Tuning a minibinder against an amidohydrolase

The starting design was an 89-residue helical minibinder whose second and third helices lay against a loop-rich surface of an amidohydrolase from Actinomycetota. The binding effects described here, like the structures behind them, were computed rather than measured.

Target sequence: MATHPKKIIDAHCHIGEIPPWKFYDLEHPVKPTVYDYADTKQFVKRHMDYFKVERALAISNYGVPIHELSFDLNDVVMDAATSNDRILAAIWVSFLPRNAEMTRKALKLASESRVVALKTTFLLGGNPDPGTWDEETLALADEIFDVCEKHDLMFHFHTSPGGNSDINNFVPLVEKYGKRCKIYLVHFGGGVSGHIKLVPKFLQWVRDGYKVYTDTSWAVGFGARWLLTEIEKQGVGGDRVFFGSDEPWSDFDSEYWKLNGVRDISQELKERVFWQNYEEAYGTHA

Starting binder: HKLREKLSELFDELEELADDEDGNFEELIRVIMKIMVELRKNPDDPKNKKLGRKAAKLLKLAMRAQHRDEDISVMKDAISEVRDFFKGW

Computed backbone of the complex, before any changes:
């Protein structure tokens, strides 16, 4: 039987309302396929305490790039992080010029002691490849990365196969900014095709001095095994992988066993992924 | 009335995307999120709440299918089921 880790720290998960709802009624439970962690109390009770997650880096469910939604969604993660010492915040930003004013407002939060990360996505528009950026997008991106570097933030980028979020579009972004800024490619490229592209590139980037990171959230089952066995075999990148659940969108129990069920890797590497890498990256932030 | 017309347009778009041989999960996910945004405009309406929960399930299924490199056509049955609920409005 696999050994359970000594701690579990969730480096990538979501808090806040799932549109169109404000919150979930605990007194009248339904059989949900997606749990609602509408506020700090629900997030702590139904995620952190339920799964014995000691600390979490939280991200608002929907931020800047979603059409009708506002940057006020960073308010919910800021409230969580400032009211509970187990929670750190990632702040939504957007590379889309139409969101520039909202992004600049969000970037003022980068100096807050509980803010350790930025988050963005290209699922809802834009492209991470700097070769595709017009002058206005480039100027905004340079502002974002300057703030990221100044405050030593971890920059979380959603990845998934195909479309704008495909790992091929991130290669030039990592090569342009990845020696200055910590770039966290969330979901390990996504899918089989993303994993095939990312494993050799990720390890080579680490050797070449890029500040690249990833997590196991949403990884296809063999993908987590492949990455971790390559890390251990090659002796590189063991400090660059996090456990993330992406709750409530993914399922913690599935993500937990995806990692803890990997055979033929050391317990030491599992402990690094489950919690030690987080503590090295962010300290204890009490 | 305006909500019903807008949702009908968005479900038409979902069905078209799921039938598209060159289907793009990012576009499909974007349309699902537009449905959820429209429903949020009247968040206390019980029908909006119930359809919204079905749309959130659809979003989770779409994200899972995308991460597994599945053909977008796997979404057809799930989209049809949610639309059948909406047609009962």
């Amino acid at each position: 039987m696999a050994t359970h880790p000594k701690k579990i720290i969730d480096a990538h998960c979501h808090i806040g309302e799932i549109p169109p709802w404000k919150f979930y009624d605990l007194e009248h439970p339904v059989k949900p396929t997606v749990y609602d962690y509408a506020d700090t109390k629900q997030f702590v009770k139904r995620h952190m305490d339920y799964f014995k997650v000691e600390r979490a880096l939280a991200i608002s469910n929907y931020g800047v790039p979603i059409h009708e939604l506002s940057f006020d969604l960073n308010d919910v993660v800021m409230d969580a992080a400032t009211s509970n010492d187990r929670i750190l915040a990632a702040i939504w930003v957007s590379f889309l010029p139409r969101n520039a004013e909202m992004t600049r407002k969000a970037l003022k939060l980068a100096s807050e002691s509980r803010v350790v990360a930025l988050k963005t996505t290209f699922l809802l528009g834009g492209n991470p490849d700097p070769g595709t950026w017009d002058e206005e997008t480039l100027a905004l991106a340079d502002e974002i990365f300057d703030v990221c570097e100044k405050h030593d933030l971890m920059f979380h980028f959603h990845t998934s196969p195909g479309g704008n979020s495909d790992i091929n579009n991130f290669v030039p972004l990592v090569e342009k900014y990845g020696k200055r800024c910590k770039i966290y490619l969330v979901h390990f490229g996504g899918g089989v095709s993303g994993h095939i592209k990312l494993v050799p590139k990720f390890l080579q980037w680490v050797r070449d001095g890029y500040k690249v990171y990833t997590d196991t959230s949403w990884a296809v089952g063999f993908g987590a095994r492949w990455l971790l066995t390559e890390i251990e075999k090659q002796g590189v990148g063991g400090d660059r992988v996090f456990f993330g659940s992406d709750e409530p969108w993914s399922d913690f129990d599935s993500e937990y066993w995806k990692l803890n069920g990997v055979r033929d890797i050391s317990q030491e590497l599992k402990e690094r992924v489950f919690w030690q890498n987080y503590e090295e990256a962010y300290g204890t932030h009490a | 009335h305006k909500l019903r017309e807008k949702l009908s347009e968005l479900f038409d778009e979902l069905e078209e995307l799921a039938d598209d041989e060159d289907g793009n999960f990012e576009e499909l996910i974007r349309v699902i999120m537009k449905i959820m945004v429209e429903l949020r405009k009247n968040p206390d309406d019980p029908k909006n709440k119930k359809l919204g929960r079905k749309a959130a399930k659809l979003l989770k299924l779409a994200m899972r299918a995308q991460h597994r490199d599945e053909d977008i056509s796997v979404m057809k049955d799930a989209i049809s089921e949610v639309r059948d609920f909406f047609k009962g409005w």

From the binder's second helix, E26 and R30 hydrogen-bonded to target loops, while M33, M36 and R40 lay along target L124, P19 and P20. The third helix covered target W218 and W249, and just beyond it binder D69 met target V192 and S193. Each mutant was built on the working design, the best binder so far, and compared with it.

The first mutant combined R64→H and H67→F. Binder R64 had rested on target W218 and formed a salt bridge with D251, while binder H67 had touched target S160, H187 and W218, with a backbone hydrogen bond to G191. Introduced together, the mutations improved the predicted affinity, and both were carried forward. H64 kept W218 and traded the salt bridge for a hydrogen bond to the target's W249 backbone. F67 lost the G191 bond but added target P161 and G190. A larger, nonpolar ring plausibly filled this site better, although either mutation could have supplied the gain.

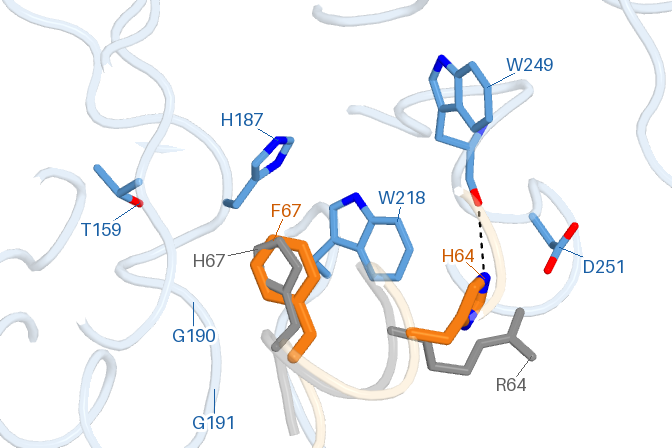
H67→F and R64→H near target H187, W218 and W249, with old side chains in gray, new ones in orange and target residues in blue. Only one of the repeated predictions is pictured each time, with dashes for its possible hydrogen bonds; the text goes by what most predictions agree on, which may be fewer bonds.

Next came E26→V with A56→M. Binder E26 had touched target L123 and G163 and hydrogen-bonded to N164 and S165, whereas A56 had only grazed target I18, V34 and W249. Relative to the working design, the computed affinity was greatly lowered. M56 reached target I18, P19 and W249, but V26 retained only L123. Elsewhere, binder R40 lost a salt bridge to target E17, and H64 lost its hydrogen bond. Valine has no polar group to replace the carboxylate, a likely cause, though crowding by methionine may have contributed.

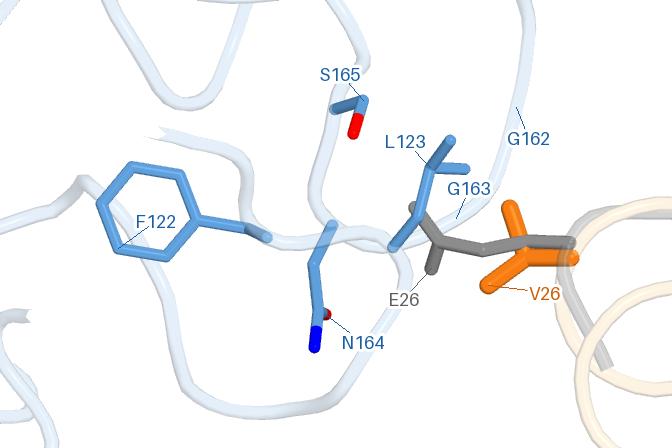
E26→V beside target L123, N164 and S165.

Another mutant paired P43→M with H64→W. Binder P43 had brushed target P20 and W21, and H64 had its W218 contact and its bond to W249. The model indicated that this pair left the binder holding the target less tightly. M43 settled against P20 and W21, and W64 still met W218, but the hydrogen bond disappeared, as did contacts made by binder V37 and R40. Tryptophan may have been too bulky here, or removing proline may have disturbed the binder's loop.

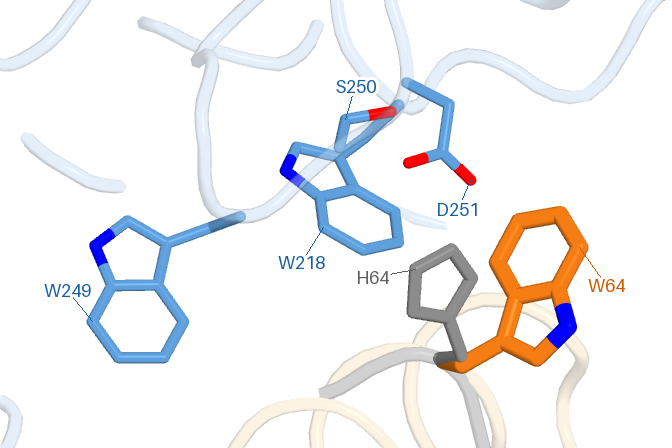
H64→W beside target W218, W249 and D251.

M33→Y was then tested with L59→Q. In the working design, binder M33 had no stable contact, and L59 lay against target W249. With both introduced, the predicted affinity was essentially conserved, and the working design stayed as it was. Y33 touched target Y62 and L124, and Q59 still reached W249, suggesting that position 59 did not strictly need a hydrophobic side chain.

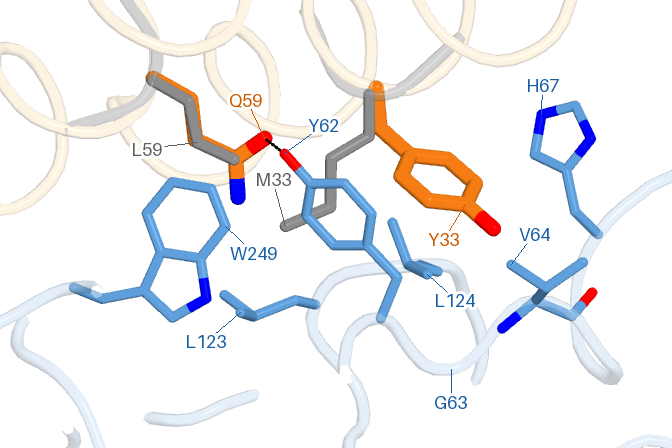
M33→Y and L59→Q with target Y62, L124 and W249.

The following pair was K60→H and F67→K. Binder K60 had touched target V34 and W249, hydrogen-bonded to the P248 backbone and formed a salt bridge with D251. F67 had occupied the site around target H187. The modelled affinity fell far below that of the working design. H60 made no lasting contact, K67 kept only target G190 and W218, and the binder shifted position. Histidine, shorter and mostly uncharged, probably could not serve D251, while lysine put a charge where a ring had fitted. Their separate costs remained unknown.

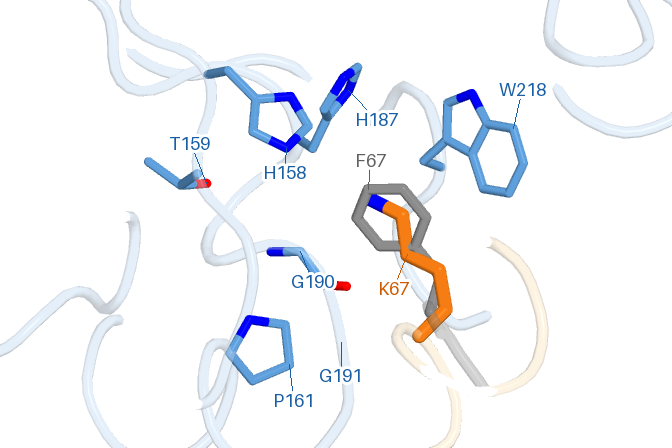
F67→K among target H187, G190 and W218.

E26→L was combined with M63→E. Binder E26 had supplied the hydrogen bonds to target N164 and S165, and M63 had lain across target W218 and W249. These mutations probably left the binder attached far less tightly, by the prediction. The mutant could not be placed reliably on the target, so no new contacts could be read. Leucine cannot make the glutamate's hydrogen bonds, and a charge against tryptophan rings is plausibly costly.

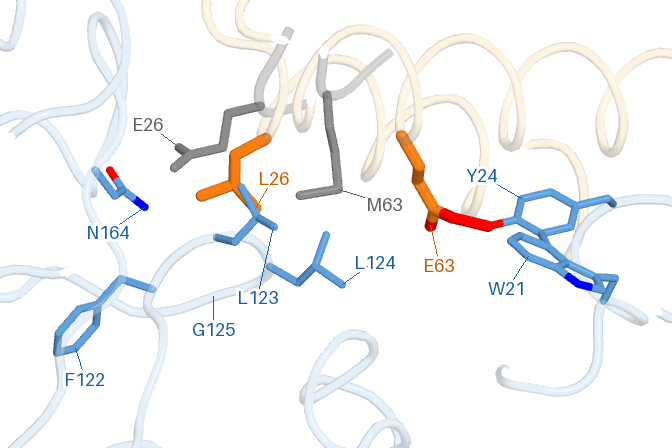
E26→L and M63→E, shown with target L123, L124 and N164.

The next mutant carried R40→Y and E70→L. Binder R40 had formed a salt bridge with target E17 and touched P20 and Y62, while E70 had no steady partner. In the binder, this pair gave an improved predicted affinity, and both mutations joined the working design. Y40 gave up the salt bridge and nestled among target P19, P20, I66, L69 and F71, a nonpolar patch that should suit an aromatic ring. L70 made no steady contact either, so tyrosine was the likelier contributor, though it was not tested alone.

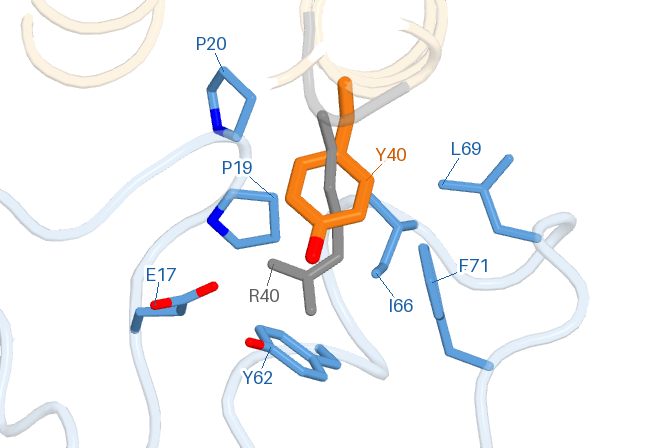
R40→Y among target E17, P19, P20, L69 and F71.

M33→Y returned, now with Q66→M and D69→E. In the current working design, binder M33 touched target P65 and L124, Q66 lay against target P161 and bonded to its backbone, and D69 bonded to the target's V192 backbone. Against that design, the computed affinity was raised, and all three mutations were kept. Y33 met target I18 and L124, and M66 met L123 and S160. E69 lay along target P161 and G191 and hydrogen-bonded to both V192 and S193. Binder Y40, K57 and F67 also gained contacts. Glutamate's extra reach and methionine's nonpolar contact may have helped, especially as Y33 had earlier been part of a neutral pair, but none was isolated.

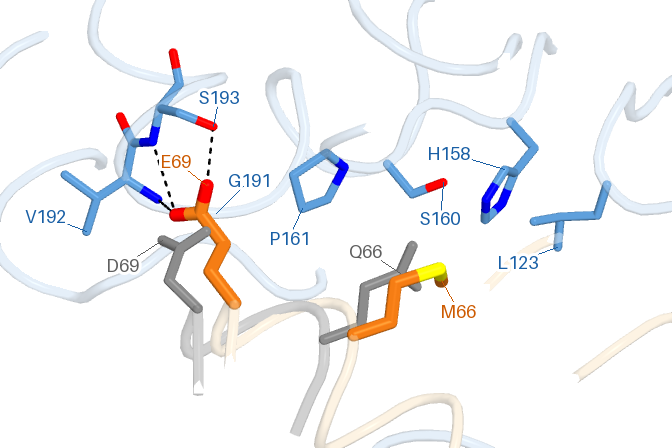
D69→E and Q66→M near target L123, S160, V192 and S193.

P43→E and L59→S followed. Binder P43 had rested on target W21, and L59 on target W249. The prediction had this mutant binding about as tightly as before, and it was not adopted. E43 kept W21 and bonded to the target's K22 backbone, S59 still touched W249, and binder K41 gained a salt bridge to target E68. The new polar contacts may have been too exposed to water to add much, or may have offset the smaller side chain at 59.

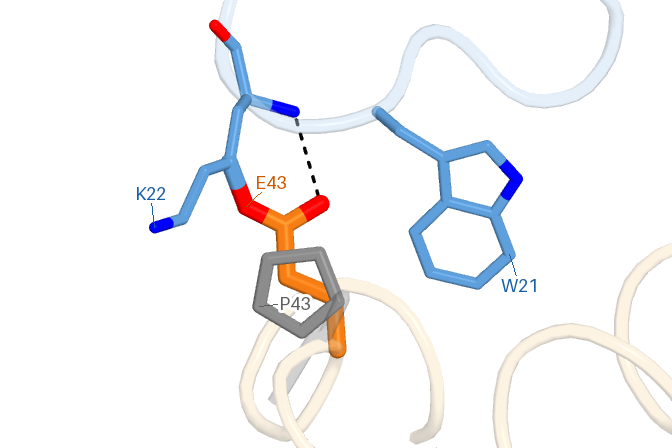
P43→E beside target W21 and K22.

Then came M36→L with K49→E. Binder M36 had contacted target I18 and P19, while K49 had scarcely reached target W21. The two mutations left the expected affinity conserved, and neither was kept. E49 met target W21 and F23, and binder N48 also reached W21, but L36 drew back from its partners and binder K57 lost target Y35. Small gains and losses may have cancelled.

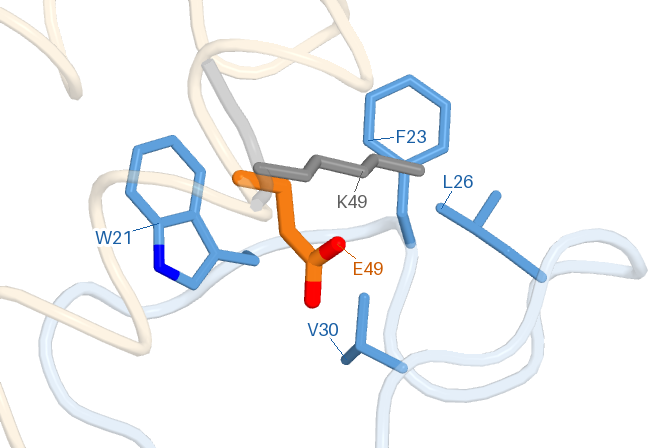
K49→E near target W21 and F23.

A further mutant combined K49→Q, K57→L and L61→K. Binder K49 had skimmed target W21, K57 had leaned on target Y35, and L61 had no regular contact. Relative to the working design, which was retained, the predicted affinity was neither clearly raised nor lowered. Q49 lay against W21, L57 only grazed target V34, and K61 found no partner. These positions appeared to be peripheral.

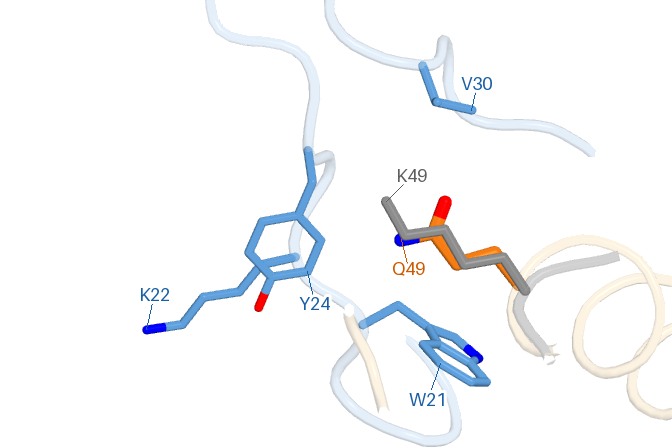
K49→Q near target W21 and K22.

N24→Q was paired with V37→I. Binder N24 had been just within reach of target G163, and V37 had touched target L69. In the model, the binder held on about as tightly, so the working design stood. Q24 still only brushed the target loop, and I37 switched to target I66, while binder P43 and K57 lost their contacts. Exchanging one nonpolar neighbor for another probably changed little.

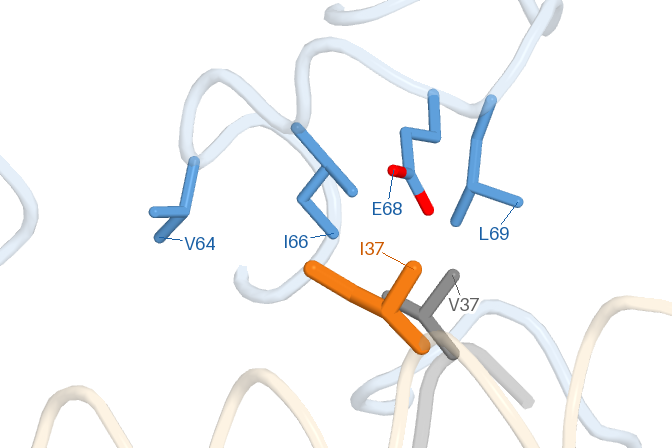
V37→I near target I66 and L69.

M36→L was tried again, with V37→A. Binder M36 had met target I18 and P19, and V37 had met target L69. With these introduced, the computed affinity was again about conserved, and they were set aside. L36 kept only P19, alanine still reached L69, and binder K57 lost target Y35. Neither position seemed to depend on its original length.

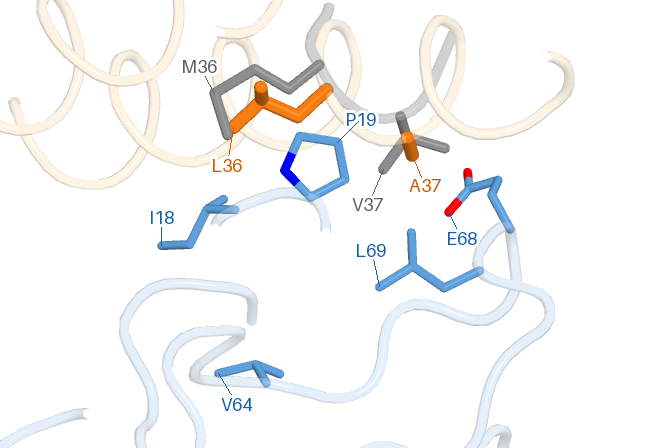
M36→L and V37→A with target I18, P19 and L69.

Y33→F was combined with V37→W. Binder Y33 had contacted target I18 and L124, and V37 had lain beside target L69. Compared with the working design, the modelled affinity was roughly unchanged, and the pair was not taken forward. F33 touched target I66 and L124, W37 reached target F71, and binder P43 and K57 lost their contacts. The tyrosine hydroxyl seemed dispensable, and position 37 apparently had room to spare.

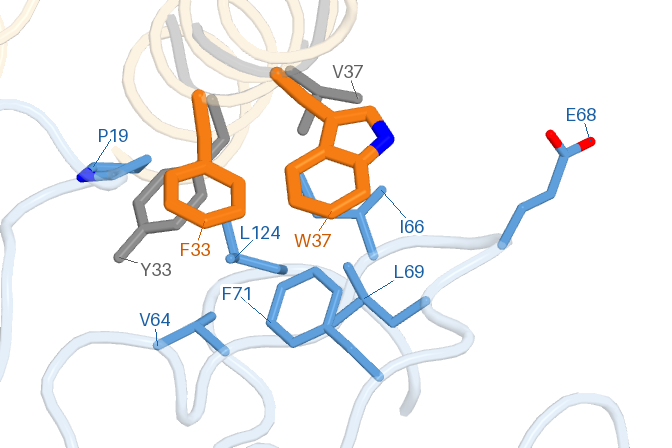
Y33→F and V37→W near target I66, F71 and L124.

The best design overall carried M33→Y, R40→Y, R64→H, Q66→M, H67→F, D69→E and E70→L. It was predicted to bind far better than the starting design, with a confidently modelled interface.

Final binder: HKLREKLSELFDELEELADDEDGNFEELIRVIYKIMVELYKNPDDPKNKKLGRKAAKLLKLAMHAMFRELDISVMKDAISEVRDFFKGW

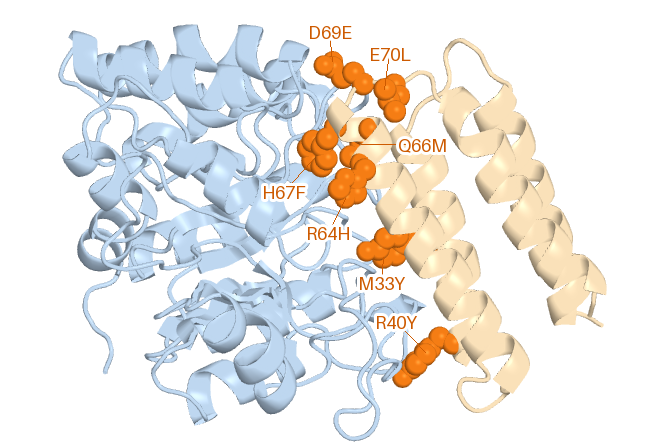
The final complex, with the target in pale blue, the binder in pale orange and side chains that differ from the start as orange spheres.

For this target, the predictions favored well-fitted rings flanked by polar anchors, although every mutation was tested in combination. The rings were binder F67, beside target H187 and W218, and Y40, in the patch around target P19 and F71. Binder M63 covered target W218 and W249, H64 bonded to the W249 backbone, and M66 met target L123. The anchors were binder E26 for target N164 and S165, R30 for the target backbone at F122 and L123, K60 for target D251, and E69 for target V192 and S193.

The predictions argued against mutants with a nonpolar residue at binder position 26, histidine at 60, a charge at 63 or 67, or tryptophan at 64. Binder positions 33, 36, 37, 49, 57 and 59 tolerated substitution, and extra contacts there did not by themselves mean better predicted binding.